The target was a putative sterol carrier protein from Yoonia. The site on it combined a hydrophobic helical surface with strands bearing exposed lysines.

Target sequence: MVDLLQRGVDHAPLAGSLKFDSGDDGVIILEDQTVSTVDRDTDCTIKITAPNMAKLIKGKLNPMTGVMTGKLKVSGDARIALKLGELLKS

The starting binder was a nanobody (VHH): QVQLVESGGGLVQAGGSLTLSCVASGRTFSIQGMGWFRQAPGKEREFVAAIFLVDGTTNYADSVKGRFTISRDDAKNTVYLQMNSLKPEETAVYYCAAQRELTPPGDEGNYDYWGQGTQVTVSS

Computed backbone of the complex, before any changes:
């Protein structure tokens, strides 16, 4: 999971900071070309389970379908989440 | 910290049209989505339509698809509900609501801010 995200941001850095928050399963934070598992405040937060995050990253879960079905929640600067969605499609 | 004020309600004959407006004020930058709910006398409040502000994605209850349109004017912090081909059973108080997270739009529990409501009466 982290390896896939790291390869993604190495290709196209994320503008701003984004947290995947999986609750008890921990966090993954993206900023620029950096991937970290150390929790901190970020510009955007996506609350998502680890299985659904794996689907999202592999292109098996459409981001907006995920919102509509309650598989993910977005807070903060949602534009960052849209940019990540575009990046993951490629 | 966000106030929502509805307007545009009133009396209309069946088959007629109305446009509702909802003006948001206060900390509007924190709002991710806005929507409309309605409550008829003696019934539970139900979802009508919603719009996600980040990309304009819309959702509608099946009962209003094709007849109602939700839209927005970001410069005025306003969301509109255009209601066409109105039916008497759509008589209700219509409430504007706003959510701080992008979450399923049809669950009223996902909305953090609510207006006071505006009455729509559809006469036969």
């Amino acid at each position: 999971m982290v390896d896939l995200l790291q390869r993604g941001v190495d290709h196209a850095p994320l503008a701003g900071s984004l947290k995947f928050d999986s609750g008890d399963d921990g966090v993954i934070i993206l900023e620029d070309q950096t991937v970290s598992t150390v929790d901190r405040d970020t510009d955007c937060t996506i609350k998502i389970t680890a299985p659904n995050m794996a689907k999202l990253i592999k292109g098996k879960l459409n981001p907006m379908t995920g919102v509509m079905t309650g598989k993910l929640k977005v807070s903060g600067d949602a534009r960052i989440a849209l940019k990540l969605g575009e990046l993951l499609k490629s | 910290q966000v106030q929502l004020v509805e307007s545009g309600g009133g009396l209309v004959q069946a088959g007629g049209s109305l446009t509702l407006s909802c003006v948001a004020s206060g900390r509007t930058f924190s709002i991710q989505g806005m929507g409309w709910f309605r409550q008829a006398p003696g019934k539970e409040r139900e979802f009508v339509a919603a719009i996600f502000l980040v990309d304009g994605t819309t959702n509608y209850a099946d009962s209003v698809k094709g007849r109602f349109t939700i839209s927005r004017d970001d410069a005025k912090n306003t969301v509109y509900l255009q209601m066409n081909s109105l039916k008497p059973e759509e008589t209700a108080v219509y409430y504007c609501a706003a959510q701080r997270e992008l979450t399923p739009p049809g669950d009223e529990g996902n909305y953090d801010y609510w207006g006071q409501g505006t009455q729509v009466t559809v006469s036969s």

Residues are numbered sequentially along each chain, not by an antibody scheme. The target's helices supplied Met64, Val67, Met68, Ala78, Arg79 and Leu82 to the site, its strands Lys47, Lys73, Val74 and Ser75, and its loops Gly70 and Gly76. All structures and binding outcomes here were predicted by computer, and none was measured.

## Round 1: position 103

Lysine went in place of Thr103, a residue in the binder's CDR3 loop that rested against target Lys73. Once this change was made, the predicted interaction was severely undermined. The variant had no reliable pose, possibly because the two lysines repelled each other. The starting design was kept.

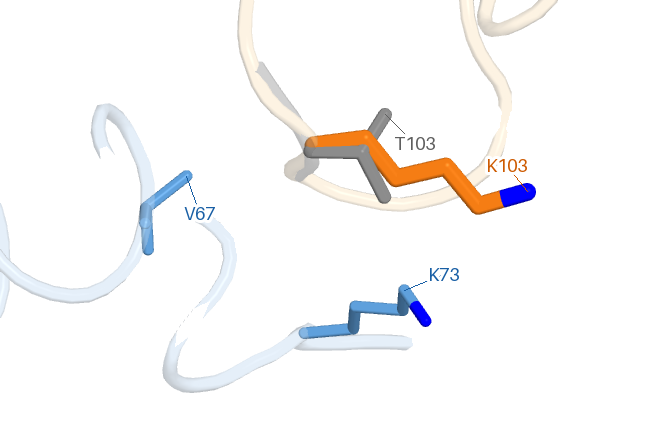
Lysine in place of Thr103 near target Val67 and Lys73, with the old side chain gray, the new one orange and target residues blue. In every panel, a dashed line is a polar contact in that particular model; the description keeps to bonds found in a majority of the models.

## Round 2: positions 54 and 105

The binder received lysine in place of Val54, in CDR2, and alanine in place of Pro105, in CDR3. The valine had touched target Ala78 and Arg79, and the proline target Met68. The pair was likely a major setback and was dropped. No dependable pose emerged. Positive charge beside the arginine or loss of the proline's packing could each have been responsible.

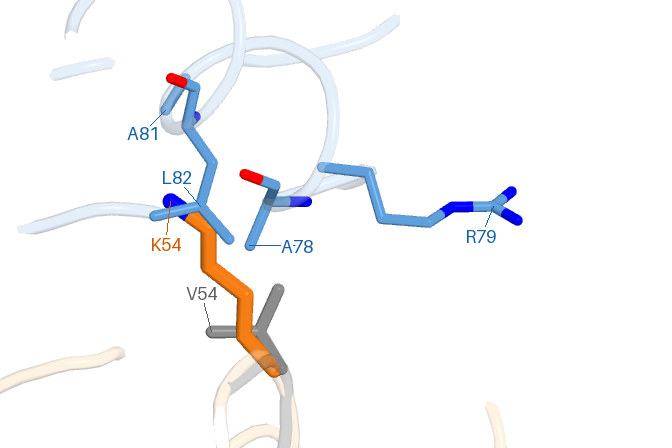
Lysine in place of Val54, overlaid on the earlier design's pose, near target Ala78, Arg79 and Leu82.

## Round 3: positions 54 and 102

Leucine in place of Val54 came with serine in place of Leu102. The valine lay against target Ala78 and Arg79, while binder Leu102 contacted target Val67 and Val74 and shared a backbone hydrogen bond with the latter. If both changes were made, the binder was expected to bind worse, so neither was kept. Its placement became uncertain, perhaps because a small polar serine could not cover the target's valines, though that change was not tested alone.

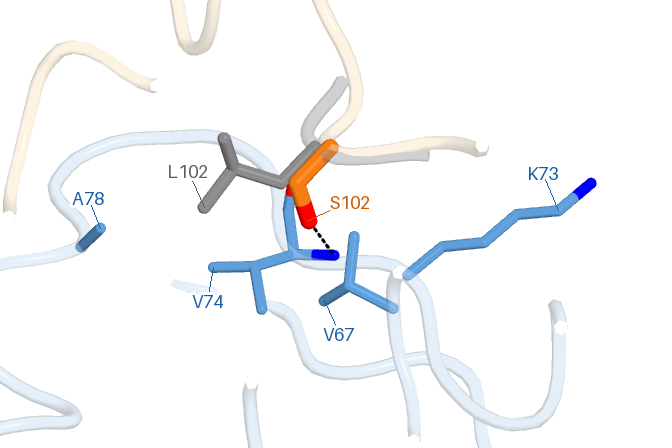
Serine in place of Leu102, near target Val67, Lys73, Val74 and Ala78.

## Round 4: position 52

Methionine was tried in place of Phe52, whose ring reached from CDR2 to target Met64, Val67 and Met68. Under this change, predicted affinity moved sharply downward, and no pose could be trusted. Both residues are hydrophobic, so this patch probably favored the broad, rigid ring over a flexible chain.

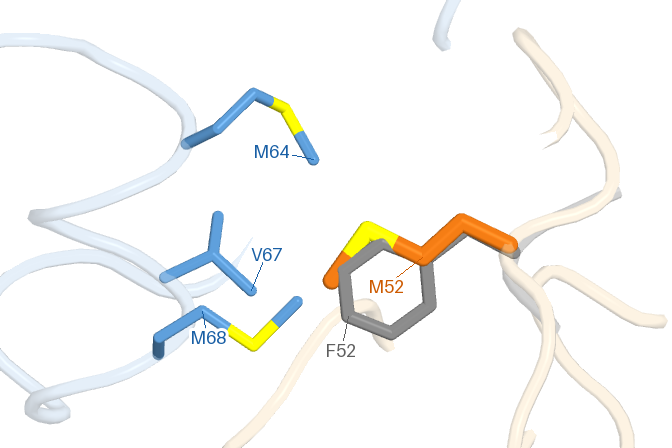
Methionine in place of Phe52, near target Met64, Val67 and Met68.

## Round 5: position 102

Isoleucine went in place of Leu102, which sat against target Val67 and Val74 and bonded to the latter's backbone. With the change made, the modelled interaction was greatly weakened. There was no settled pose to inspect. Isoleucine has the same size as leucine but branches nearer the backbone, suggesting that shape mattered here as well as hydrophobicity.

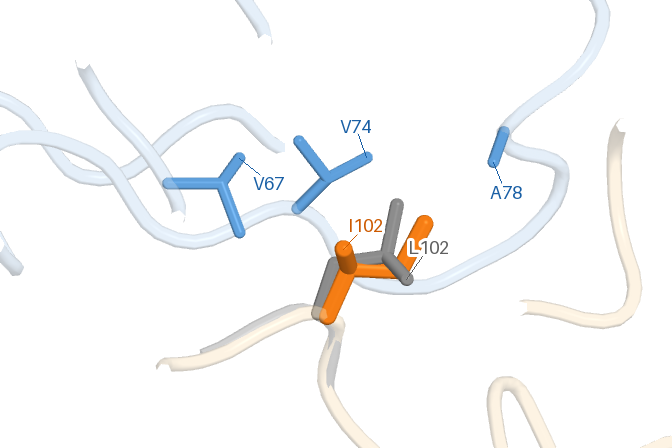
Isoleucine in place of Leu102, near target Val67, Val74 and Ala78.

## Round 6: position 55

This round put glycine in place of Asp55, a CDR2 residue that only grazed target Met64 and Leu82. It was likely a large setback, and the binder could not be placed with confidence. Such light contacts did not explain the loss, although glycine may have loosened the loop carrying binder Phe52 and Val54.

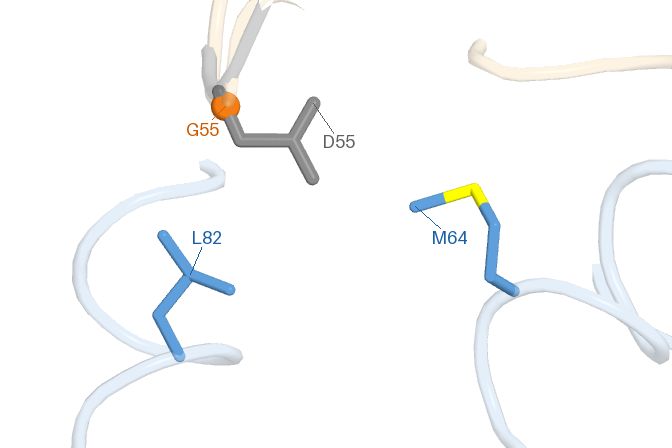
Glycine in place of Asp55, near target Met64 and Leu82.

## Round 7: position 54

Leucine in place of Val54, the neighbor of target Ala78 and Arg79, was now tried alone. If it was introduced, the binder was predicted to bind worse, and the starting design remained the best so far. The leucine kept those contacts and also reached target Leu82. Its extra bulk may have cost more in fit than the added contact returned.

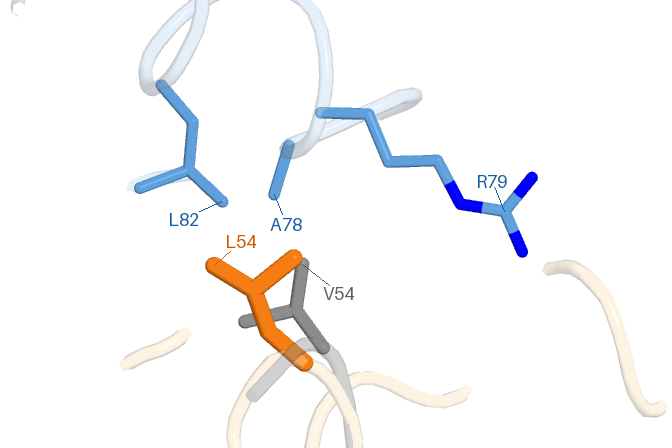
Leucine in place of Val54, near target Ala78, Arg79 and Leu82.

## Round 8: position 32

Asparagine went in place of Gln32, a CDR1 residue hydrogen-bonded to the backbone of target Gly76. Under this change, computed affinity moved upward, giving a new best design so far. Asparagine kept the bond, and binder Glu101 gained packing against target Ser75. The shorter amide plausibly made the same bond with less flexibility and let CDR3 settle closer to the strand.

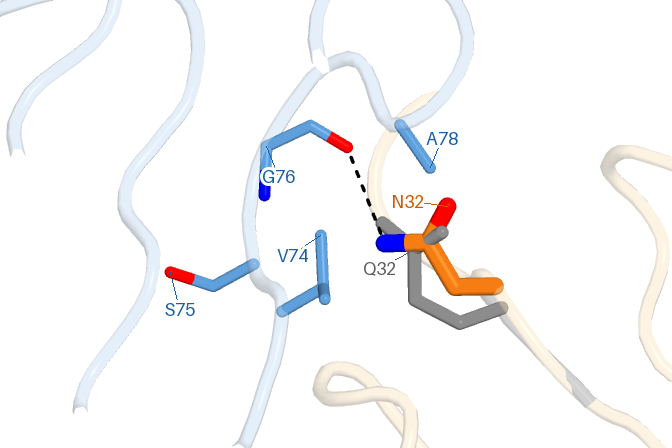
Asparagine in place of Gln32, near target Val74, Ser75, Gly76 and Ala78.

## Round 9: position 54

In the design carrying Asn32, isoleucine went in place of Val54, which by now touched target Leu82 as well as Ala78 and Arg79. Once it was in, the predicted interaction was badly undermined, so valine stayed. Isoleucine had the same partners, but binder Pro104 lost contact with target Met68. One extra carbon in a snug spot may have tilted the binder enough to disturb CDR3.

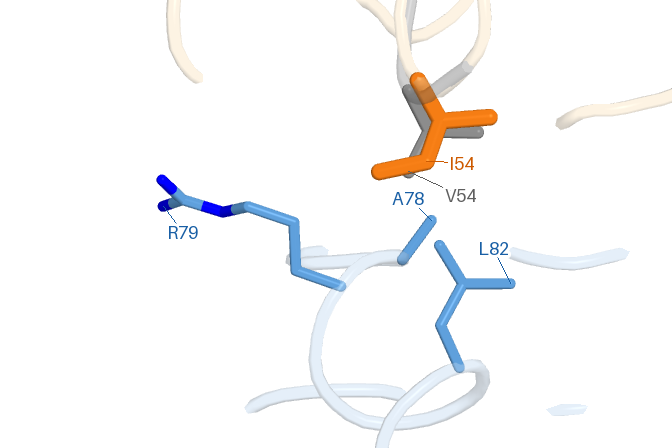
Isoleucine in place of Val54, near target Ala78, Arg79 and Leu82.

## Round 10: position 32

Phenylalanine was tried in place of Asn32, the hydrogen-bond partner of target Gly76. This was likely a severe setback, and asparagine was retained. The ring lay across target Val74, Ser75, Gly76 and Ala78 but could not make the bond. Binder Phe29 gained a backbone hydrogen bond with target Ala78 and contact with target Arg79, and binder Asp55 settled against target Met64. Binder Val54, however, lost its packing. The new contacts apparently did not repay what they displaced.

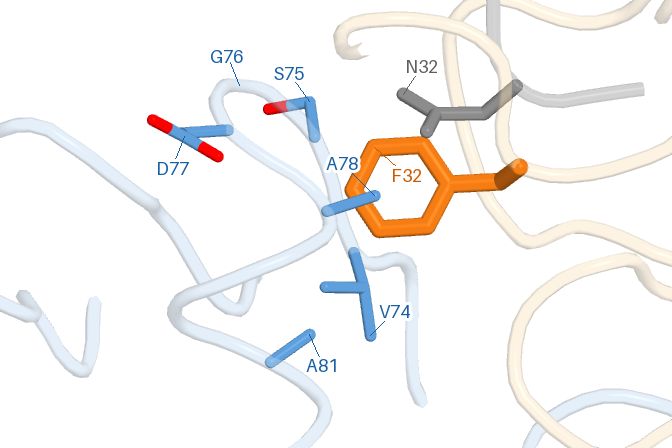
Phenylalanine in place of Asn32, near target Val74, Ser75, Gly76 and Ala78.

## Round 11: positions 100 and 103

CDR3 received leucine in place of Arg100 and serine in place of Thr103. The arginine had brushed target Val74 and Ser75, and the threonine had leaned on target Lys73. If both changes were made, the binder was expected to bind better, and both were carried forward. Leucine lightly touched target Val74, Ser75 and Gly76, while serine kept the lysine contact. Removing positive charge near the target's lysines may have helped, as may a smaller residue at 103, but neither change was isolated.

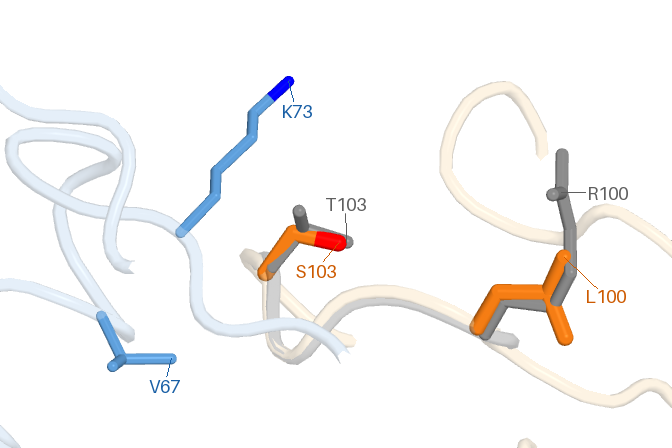
Serine in place of Thr103 and leucine in place of Arg100, with target Val67 and Lys73.

## Round 12: position 54

Methionine went in place of Val54, which nestled against target Ala78, Arg79 and Leu82. Under this change, modelled affinity fell below that of the best design so far. Methionine held the alanine and leucine but lost the arginine, suggesting that a long chain fitted less neatly than compact valine.

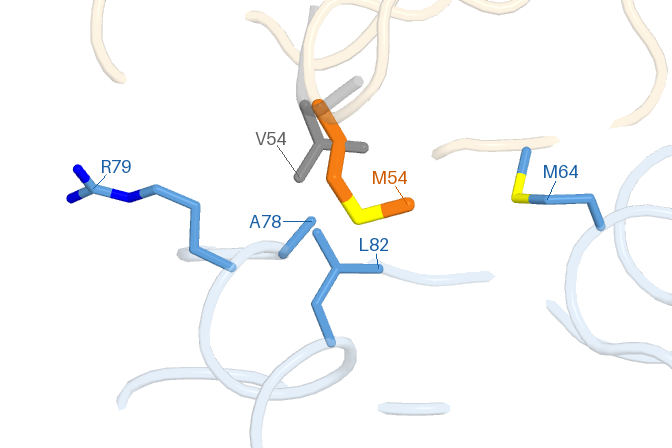
Methionine in place of Val54, near target Met64, Ala78, Arg79 and Leu82.

## Round 13: position 103

Glutamate was put in place of Ser103, which lay against target Lys73. Once this was done, the predicted interaction was weakened, and serine stayed. Glutamate kept the packing and added a salt bridge to that lysine, so the contacts did not account for the result. Given the earlier loss with lysine, the position may have preferred small, neutral residues to long ones of either charge.

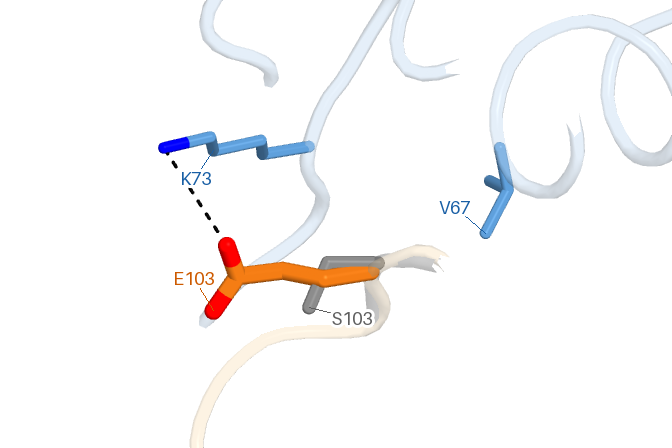
Glutamate in place of Ser103, near target Val67 and Lys73.

## Round 14: positions 54 and 108

Methionine in place of Val54 was paired with proline in place of Glu108. The valine contacted target Ala78, Arg79 and Leu82, whereas the CDR3 glutamate had no lasting target contact. The pair was likely a setback and was discarded. Methionine traded target Arg79 for Met64, and proline also stayed off the target. Methionine alone had fared similarly, so it could have explained the loss.

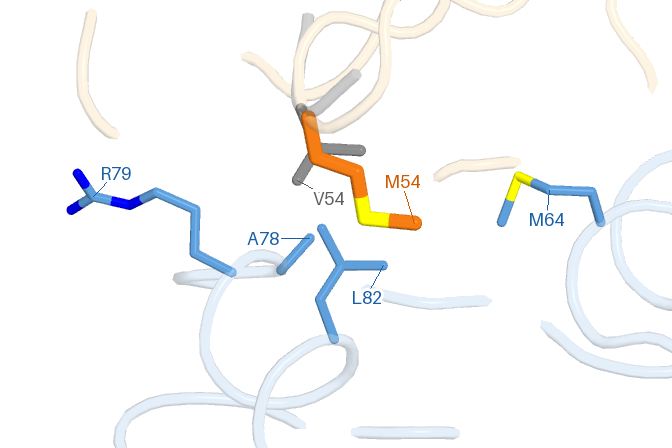
Methionine in place of Val54, with target Met64, Ala78, Arg79 and Leu82.

## Round 15: position 99

Methionine went in place of Gln99, a CDR3 residue with no persistent target contact. With this change, the binder was predicted to bind better, and it became the best design so far. Methionine made no stable target contact either, leaving the gain unexplained at the interface. It may have supported the loop's shape from within the nanobody.

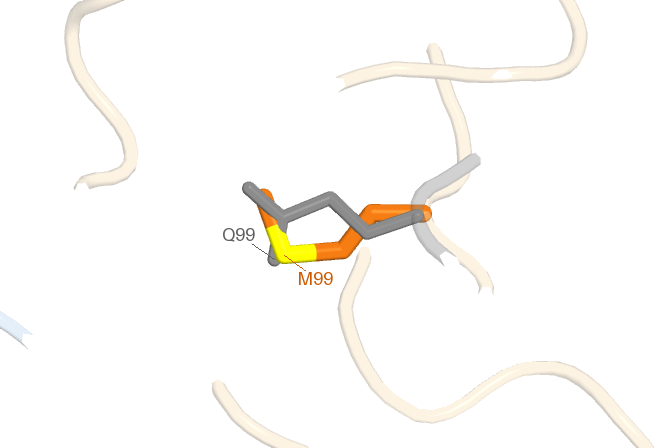
Methionine in place of Gln99, with no target residue near enough to show.

## Round 16: position 54

The design carrying Met99 received methionine in place of Val54, which still touched target Ala78, Arg79 and Leu82. Under this change, expected affinity moved downward, so valine was kept. Methionine again reached target Met64 and gave up Arg79, suggesting that its poorer fit persisted in the new background.

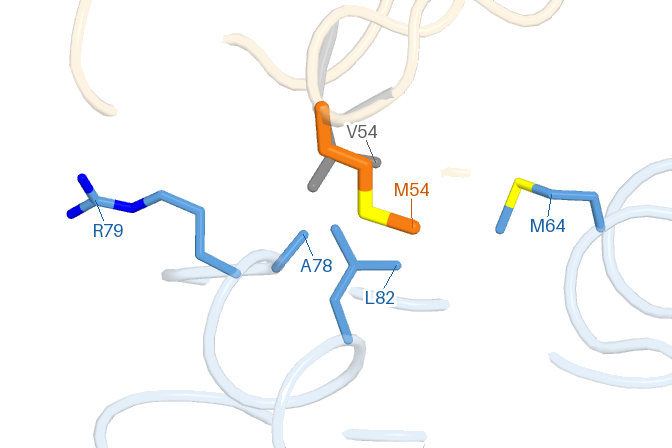
Methionine in place of Val54, beside target Met64, Ala78, Arg79 and Leu82.

## Round 17: position 101

Aspartate was tried in place of Glu101, which lay along target Lys47, Lys73 and Ser75 and formed a salt bridge with Lys47. Once the change was made, the computed interaction was heavily undermined, and glutamate stayed. Aspartate lost target Lys47, instead forming a salt bridge with target Lys73 and a hydrogen bond to target Ser75. Since the charge was unchanged, glutamate's longer reach was probably what mattered.

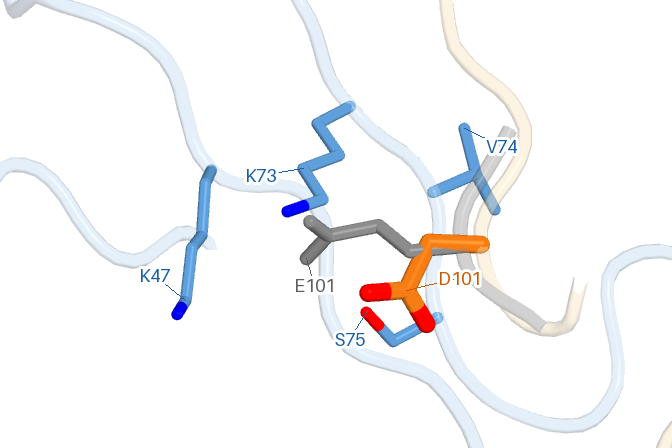
Aspartate in place of Glu101, near target Lys47, Lys73, Val74 and Ser75.

## Round 18: positions 54 and 57

CDR2 received methionine in place of Val54 and alanine in place of Thr57. The valine rested on target Ala78, Arg79 and Leu82, and the threonine skimmed target Met64 and Met68. Together the changes were likely a major setback, and neither was kept. Methionine lost the arginine, and alanine had no steady hold on the target. The loss exceeded that with methionine alone, hinting that the threonine contributed despite its light contact.

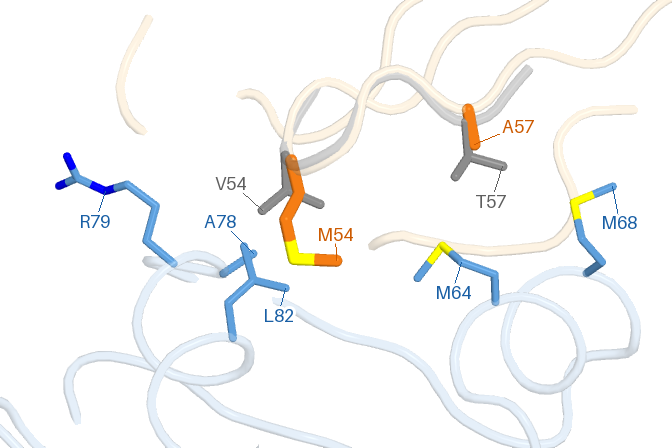
Methionine in place of Val54 and alanine in place of Thr57, near target Met64, Met68, Ala78, Arg79 and Leu82.

## The resulting design

The best design overall came from round 15. It carried asparagine in place of Gln32, methionine in place of Gln99, leucine in place of Arg100 and serine in place of Thr103. It was predicted to bind far better than the start, with a confidently modelled interface.

Final sequence: QVQLVESGGGLVQAGGSLTLSCVASGRTFSINGMGWFRQAPGKEREFVAAIFLVDGTTNYADSVKGRFTISRDDAKNTVYLQMNSLKPEETAVYYCAAMLELSPPGDEGNYDYWGQGTQVTVSS

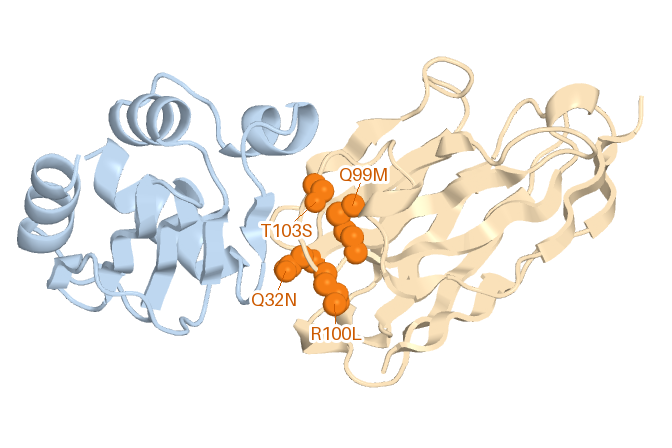
The whole final complex, with the target pale blue, the binder pale orange and side chains that differ from the start as orange spheres.

## What the predictions favored

On the target's hydrophobic surface, the predictions favored closely fitted side chains. Binder Phe52 supplied an aromatic ring for target Met64, Val67 and Met68, and compact Val54 suited target Ala78, Arg79 and Leu82. Binder Leu102 covered target Val67 and Val74 while pairing with the strand's backbone. Around them, binder Asn59, Pro104 and Pro105 met target Met68, and binder Asp55 met target Met64.

Among polar contacts, they favored a short amide at binder position 32 for the backbone of target Gly76, and a glutamate at 101 long enough to reach target Lys47. They also favored methionine at binder position 99 and, as a pair, leucine at 100 with serine at 103, although these gains brought little or no new contact.

In the binder, the predictions argued against anything larger than valine at 54, methionine at 52, isoleucine at 102, a bulky ring at 32, glycine at 55, a shorter acid at 101, a long charged residue at 103 and probably alanine at 57. They generally favored preserving the fit of the existing contacts over enlarging side chains to add new ones.